# Changing a minibinder against peptide deformylase, step by step

Target, peptide deformylase from Bacillales: MAIRDIVKHPNEILEQKCLPVTKFDKKLAVLLDDMHETMVENDGVGIAAPQVGVNLRVAIVDFAEGQEPIEMINPKLVLFEGEDTDVEGCLSFPGIFGEVSRPDHIKIKAQERDGSWYELEAEGYEARAIQHEIDHLDGILFTSKISKYVTQEELDAMIAEAAAEEEEQI

Starting minibinder: MSRWFEELYDLIVEYYKKTGDYKKAVRFALREMRRKGKIKNWVLHMILFMRFQSDEWYEEFEKRLQ

Backbone model:
């Protein structure tokens, strides 16, 4: 496994539609392992192959709360409903955060490392993260969906609120 | 400084003593705080990770290390 460099905006690969995976081989497995380690090293919850310079429809989300990573090969959003607005960030846009509206319930279809298909339903933060990563595979960056950029003061307020909530509950 | 921040810095120092790597220590500490329910969303986690890379927050860590 190896840490790969994160591609930062601006870069053409972040805005290109990714090619389908057609070979489910050792190179794909190495890519997935490297992507996961790169995501973890940068403390992300998701990563897409174009963010490591690879134009393939491969993405991972990992919420790390005793759950296995979700590896998505050739993913497709097959159902979506509802709407929620929340703050997003991206490893390819350091220090940039903004409010983005997305469906809050989804169903996807994707392939595993061996090429077999699976379906997954997700909601809330998981649904948001999955949609963010699928957008990367279509060359769609979250900044094109921001309704309101979040200021440094607002980010600091989020931290202060978290600290205050913990003291209140003790 | 709040008890929440004290706990977070204590975890970072603890993990740093085990790993010798500040970035890894911050990552492990933030994951533990999330596991304990003390960081309630992944965006806050990302913001904190970014903030801990700043000189100001790193200097506070250094004070607590020695």
């Amino acid at each position: 496994m190896a840490i790969r460099d994160i591609v930062k905006h601006p870069n053409e690969i972040l805005e290109q539609k990714c090619l389908p995976v057609t070979k489910f081989d050792k190179k794909l497995a190495v890519l997935l392992d490297d992507m996961h380690e790169t995501m973890v090293e940068n403390d992300g919850v998701g990563i897409a192959a174009p963010q490591v310079g690879v134009n393939l429809r491969v993405a991972i989300v990992d919420f790390a709360e005793g759950q296995e990573p979700i590896e998505m090969i050739n993913p497709k959003l097959v159902l979506f409903e509802g709407e929620d607005t929340d703050v997003e960030g991206c490893l390819s846009f350091p220090g940039i955060f903004g409010e983005v509206s997305r469906p809050d319930h989804i169903k996807i279809k994707a392939q595993e490392r061996d090429g077999s298909w699976y379906e997954l339903e997700a909601e809330g933060y998981e649904a948001r993260a999955i949609q963010h990563e699928i957008d990367h595979l279509d060359g769609i960056l979250f900044t094109s969906k921001i309704s309101k950029y979040v200021t440094q003061e607002e980010l600091d307020a989020m931290i202060a609120e978290a600290a205050a909530e913990e003291e209140e509950q003790i | 400084m709040s008890r929440w921040f004290e706990e977070l810095y204590d975890l970072i120092v603890e993990y740093y003593k085990k790993t010798g790597d500040y970035k890894k220590a911050v990552r492990f500490a933030l994951r533990e705080m999330r596991r304990k329910g003390k960081i309630k969303n992944w965006v806050l986690h990302m913001i904190l990770f970014m903030r801990f890379q700043s000189d100001e927050w790193y200097e506070e860590f250094e004070k607590r290390l020695q």

Every structure and binding effect described here was predicted by computation, not measured.

## L48K

The first step put lysine in place of L48 in the binder's third helix, and the design ranked far lower than the start. The leucine had rested against target I159, and the variant could not be placed reliably on the target. A charge was probably a poor match for that hydrophobic contact.

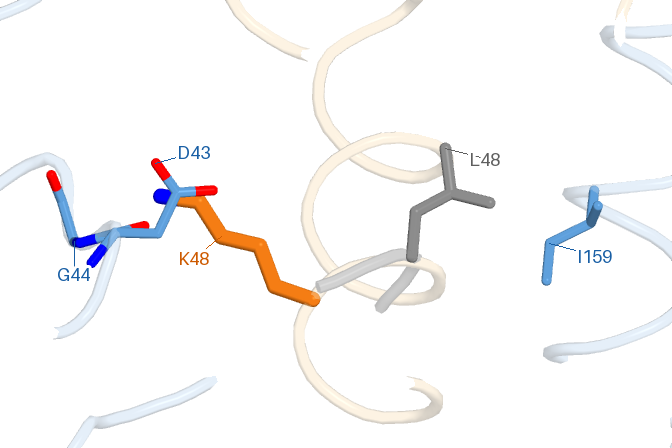
L48K laid onto the earlier pose, with the old side chain in gray, the new one in orange, and target D43, G44 and I159 in blue. In every panel, a dashed line is a polar contact in that particular model; the text counts only contacts that most of the models share.

## M50A

Trimming M50, also in helix 3, to alanine left the ranking about the same. Neither residue held a steady contact with the target, so the methionine apparently had little to lose.

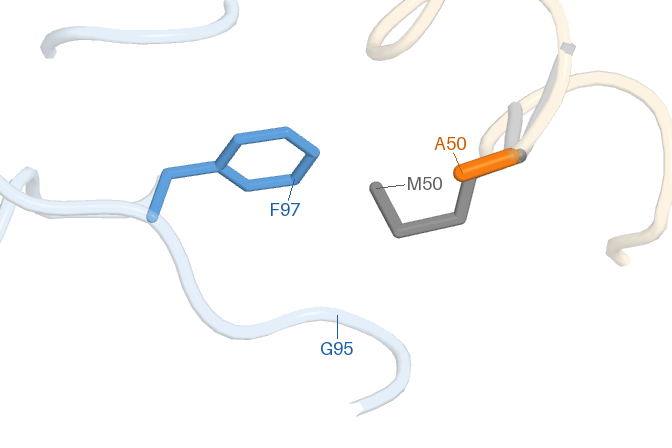
M50A beside target G95 and F97.

## F5Y

F5Y, in the binder's first helix, made no real difference to predicted binding. Both rings lay against target I159 and A163, which suggests that the site tolerated a hydroxyl without profiting from it. The starting design stayed in place.

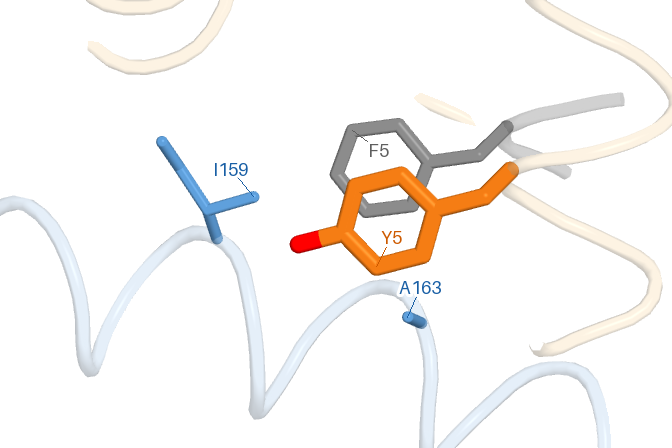
F5Y with target I159 and A163.

## R31Y, L44M and F49N

Combining R31Y in helix 2 with L44M and F49N in helix 3 brought a large predicted loss. Binder R31 had only grazed target V40, D43, D62 and A64, while L44 had met target I159 and F49 had met D43. The variant had no dependable pose, and the damage could not be assigned to any one change.

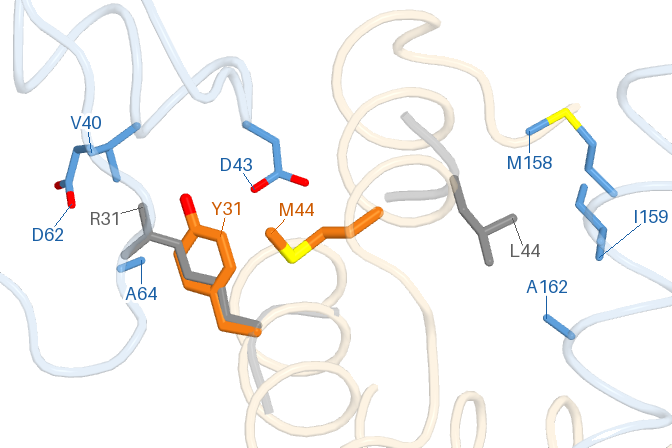
R31Y and L44M laid onto the earlier pose, near target V40, D43, D62 and I159.

## W42Y

With W42Y, in the loop before helix 3, the binder ranked about level with the start. Tyrosine kept the tryptophan's contacts with target V45 and Y125 but dropped the one with E88. The smaller aromatic seemed adequate, though it was not adopted at this step.

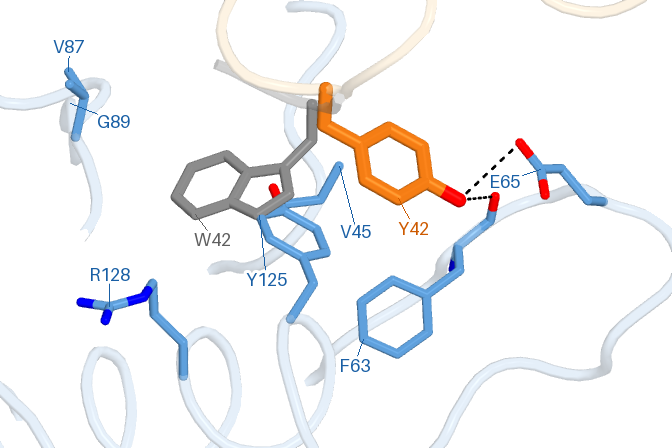
W42Y among target V45, F63, Y125 and R128.

## M50E

Glutamate at position 50 of helix 3 was predicted to boost binding, and M50E was carried forward. Where methionine had found no steady partner, glutamate hydrogen-bonded to the backbone of target G95 and leaned on F97. Its carboxylate can accept a hydrogen bond while its methylene groups lie against a ring, so engaging this target loop may explain the gain.

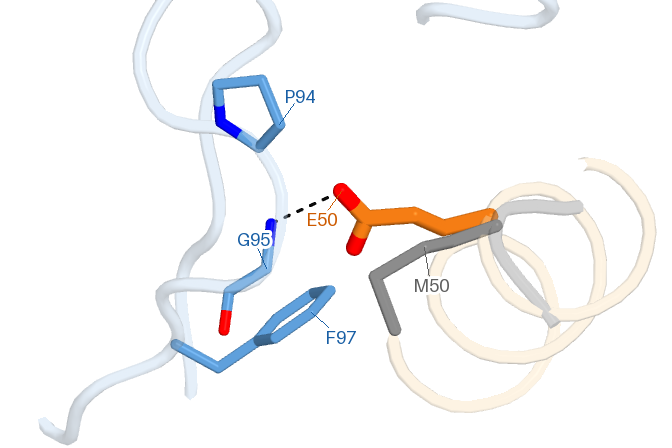
M50E next to target P94, G95 and F97.

## N41R, W42Y and V43A

The next step combined the loop changes N41R and W42Y with V43A at the start of helix 3. It ranked higher, and all three were kept.

Binder N41 had lacked a steady contact, whereas arginine formed salt bridges with target D86 and E161. Y42 retained target V45 and Y125, gave up F63, and added E88, R128 and A129. A43 touched target E88 and F97 as well as V87, and the whole pose shifted. Smaller side chains may have let this segment settle closer while the arginine matched the acidic surface. W42Y alone had been neutral in the starting design, but no single change could be credited here.

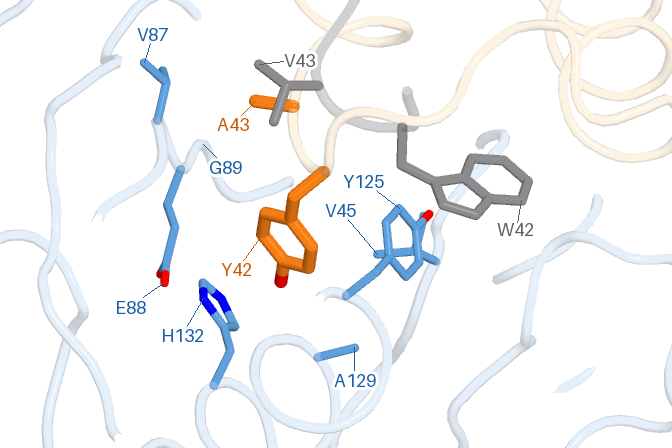
W42Y and V43A with target V45, V87, E88, Y125 and A129.

## F5V

F5V in helix 1 ranked worse than the best design so far. Valine lost the phenylalanine's hold on target I159 and A163. Since tyrosine had been tolerated, the position appeared to need the reach of a ring more than hydrophobicity alone.

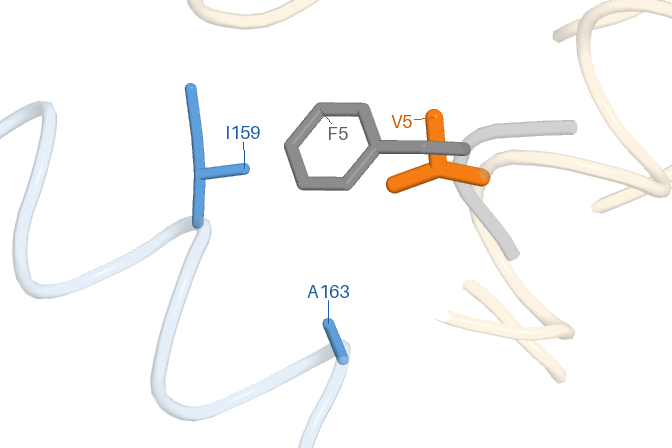
F5V opposite target I159 and A163.

## K38Q

By the model, K38Q in the loop after helix 2 made the design less likely to bind. Lysine had lain against target E166, and glutamine hardly reached it. Removing a positive charge beside that glutamate probably contributed.

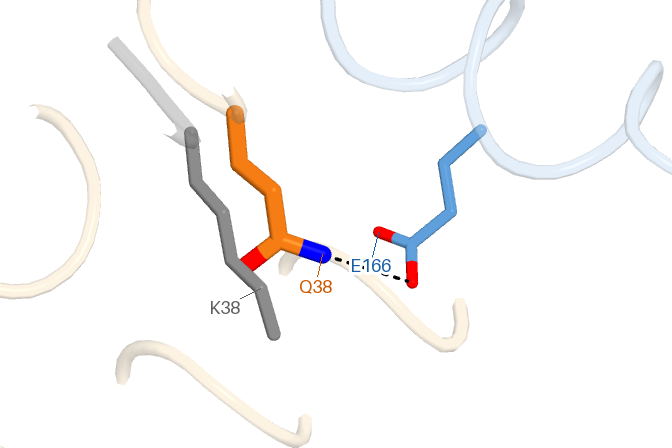
K38Q near target E166.

## R34M, Y42L and E50L

A large predicted loss followed R34M in helix 2, Y42L in the loop and E50L in helix 3. Binder position 34 exchanged a salt bridge with target D43 for a contact with Y125. L42 kept target V45, Y125 and A129 but lost E88 and R128, while L50 lost the hydrogen bond to target G95 and only brushed F97. Each change removed a polar group, and their shares of the loss could not be separated.

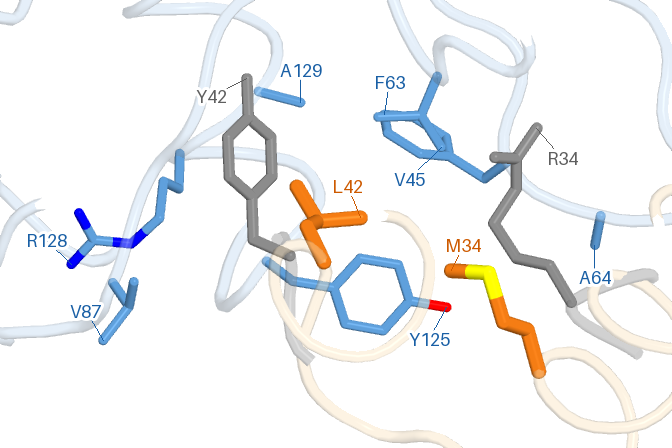
Y42L and R34M with target V45, Y125, R128 and A129.

## L30A, R35M and R51P

L30A and R35M in helix 2, together with R51P in helix 3, ranked far worse and left the binding pose uncertain. Binder L30 had merely skimmed target D43, as R35 had A64 and E65, but R51 had formed a salt bridge with target D156 and touched I159. Proline removes that charge and tends to break helices, making it a plausible but unproven culprit.

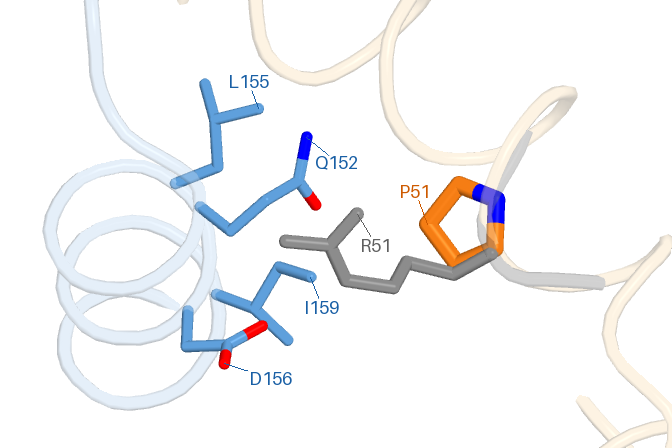
R51P laid onto the earlier pose, near target Q152, L155, D156 and I159.

## E50Y

Predicted binding held about steady with E50Y in helix 3, so glutamate stayed. Tyrosine lost the hydrogen bond to target G95 but lay against G95, F97 and L155. That bond was apparently dispensable when another side chain could cover the same patch.

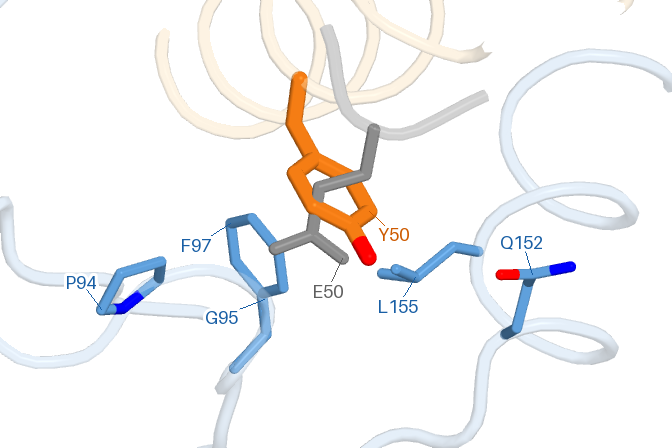
E50Y with target G95, F97 and L155.

## Q53M

Q53M, further along helix 3, ranked better and joined the best design so far. Neither residue made a steady target contact, so the position's own contacts do not explain the gain. Elsewhere, binder K23 gained a salt bridge and a hydrogen bond with target E41, while binder R34 lost its salt bridge with D43. The effect may have been indirect.

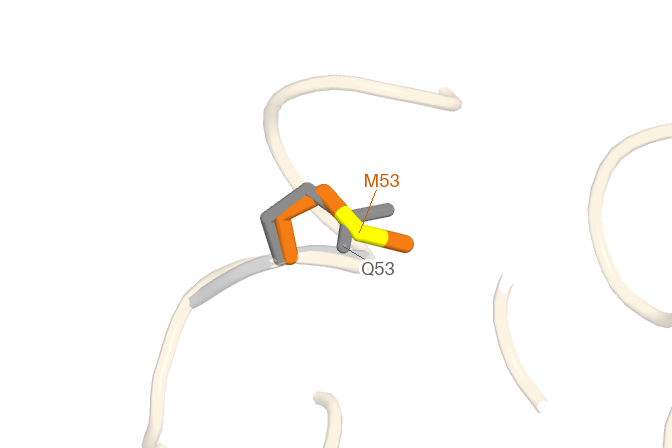
Q53M with the old binder laid onto the new pose and no target residue close enough to draw.

## K38M

Changing the binder's loop residue K38 to methionine was predicted to diminish binding. Methionine still touched target E166 but could not form the salt bridge that lysine made in this design. Taken with K38Q, this suggested that the charge mattered, and that a long neutral side chain could not replace it.

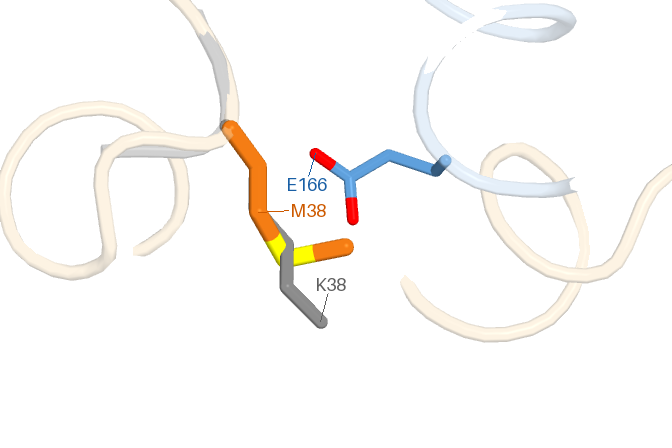
K38M beside target E166.

## K23R, R34D and L48K

With K23R and R34D in helix 2 and L48K in helix 3, the design ranked far lower, and no trustworthy pose emerged. Binder K23 had paired with target E41. R34 had hydrogen-bonded to target Y125 and the D62 backbone, so aspartate there would put a negative charge near an acidic loop. However, L48K, facing target I159, had already caused a large loss by itself, so this step said little about the other two changes.

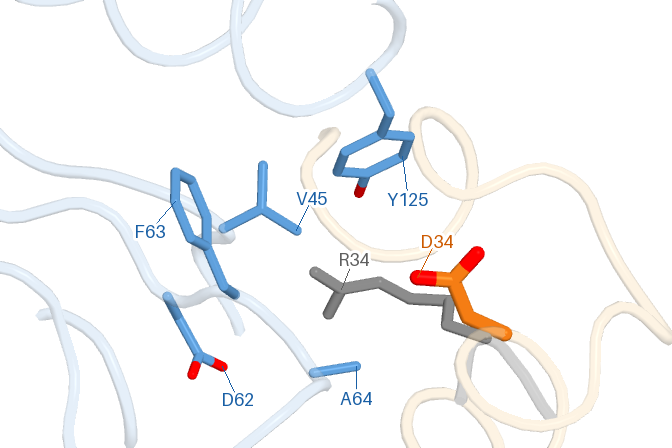
R34D laid onto the earlier pose, near target D62, A64 and Y125.

## W4D

W4D in helix 1 left the design much less likely to bind, by the model. Tryptophan had spread across target A162, A163 and E166, whereas aspartate touched only A163. Alanines leave a shallow helical surface that a broad ring can cover. Aspartate probably gave up that cover and added repulsion from E166.

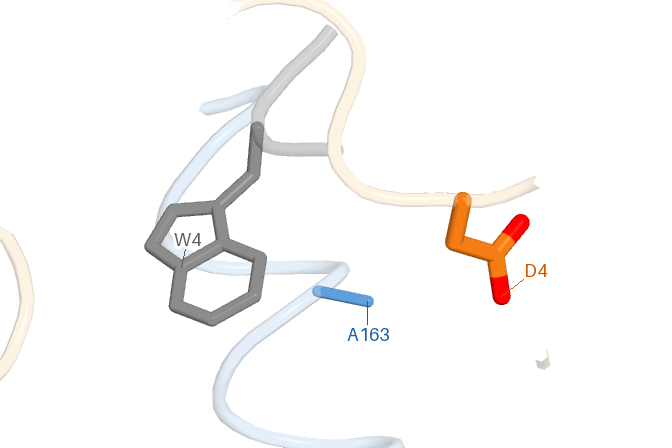
W4D near target A163, with the old binder laid onto the new pose.

## R3G

The neighboring helix 1 change, R3G, ranked lower. The binder's backbone hydrogen bond to target E167 survived, but the contact with target I170 disappeared. Glycine may also have loosened the start of the helix, and it removed a positive charge near the target's acidic tail.

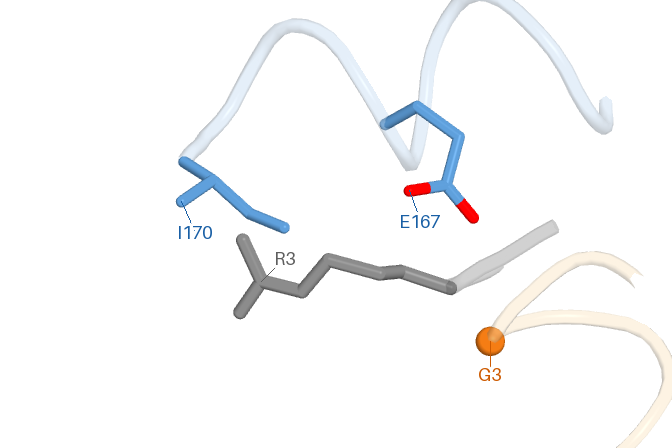
R3G with target E167 and I170.

## Y42E

Y42E in the binder's loop was predicted to diminish binding sharply. Tyrosine had nestled among target V45, E88, Y125, R128 and A129, with its backbone hydrogen-bonded to D86. Glutamate kept only Y125. The site had accepted both tryptophan and tyrosine, so it likely favored aromatic bulk, and a carboxylate would be poorly placed near target D86 and E88.

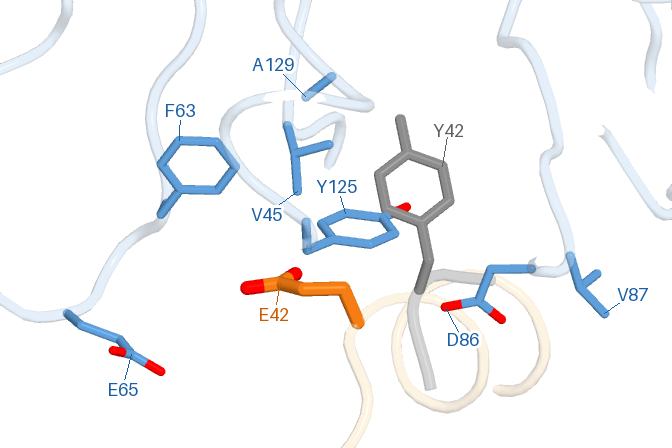
Y42E among target V45, D86, Y125 and A129.

## F5I, R35L and F49A

Making F5I, R35L and F49A together, one in each of the first three helices, produced a large predicted loss. Binder I5 lost target I159 and A163, just as valine had. L35 touched target E65 in addition to A64, and A49 kept only a trace of the contact with target D43. The loss of the ring at position 5 probably contributed, though the other changes may have too.

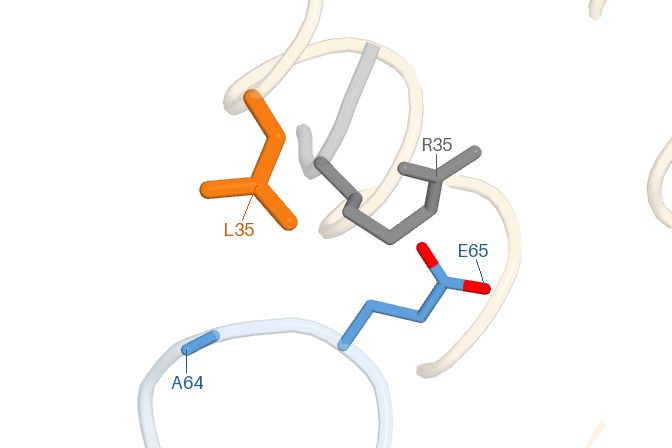
R35L next to target A64 and E65.

## The best design and what this target favors

The best design overall carried N41R, W42Y, V43A, M50E and Q53M. It ranked far higher than the start, and its interface was predicted with confidence.

Final sequence: MSRWFEELYDLIVEYYKKTGDYKKAVRFALREMRRKGKIKRYALHMILFERFMSDEWYEEFEKRLQ

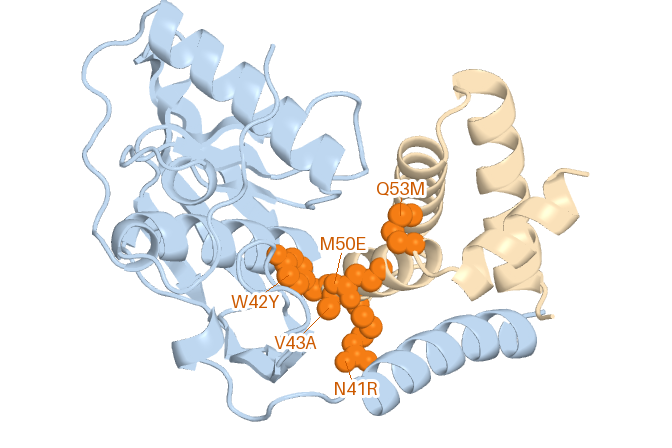
The final complex, with the target in pale blue, the binder in pale orange, and side chains that differ from the start as orange spheres.

The predictions favored hydrophobic cover on the target's last helix, from L155 to A163. The binder supplied it with a broad ring at position 4, phenylalanine or tyrosine at 5, and the aliphatic L44, I47 and L48, although only L48 of those three was changed alone. A second anchor was an aromatic at binder position 42, against target V45 and Y125, which did best as tyrosine flanked by R41 and A43. At binder position 50, glutamate and tyrosine served about equally beside target F97. Methionine was favored at 53 without an evident contact.

Around these anchors, the predictions favored positive charge facing the target's acidic surface. The clearest case was binder K38 with target E166, and arginine also outranked glycine at position 3. Binder K23, R27, R31, R41 and R51 formed further modelled salt bridges, though none was tested alone. The changes to avoid, by the model, were lysine at 48, acidic residues at 4 or 42, short branched residues at 5, neutral residues at 38 and glycine at 3.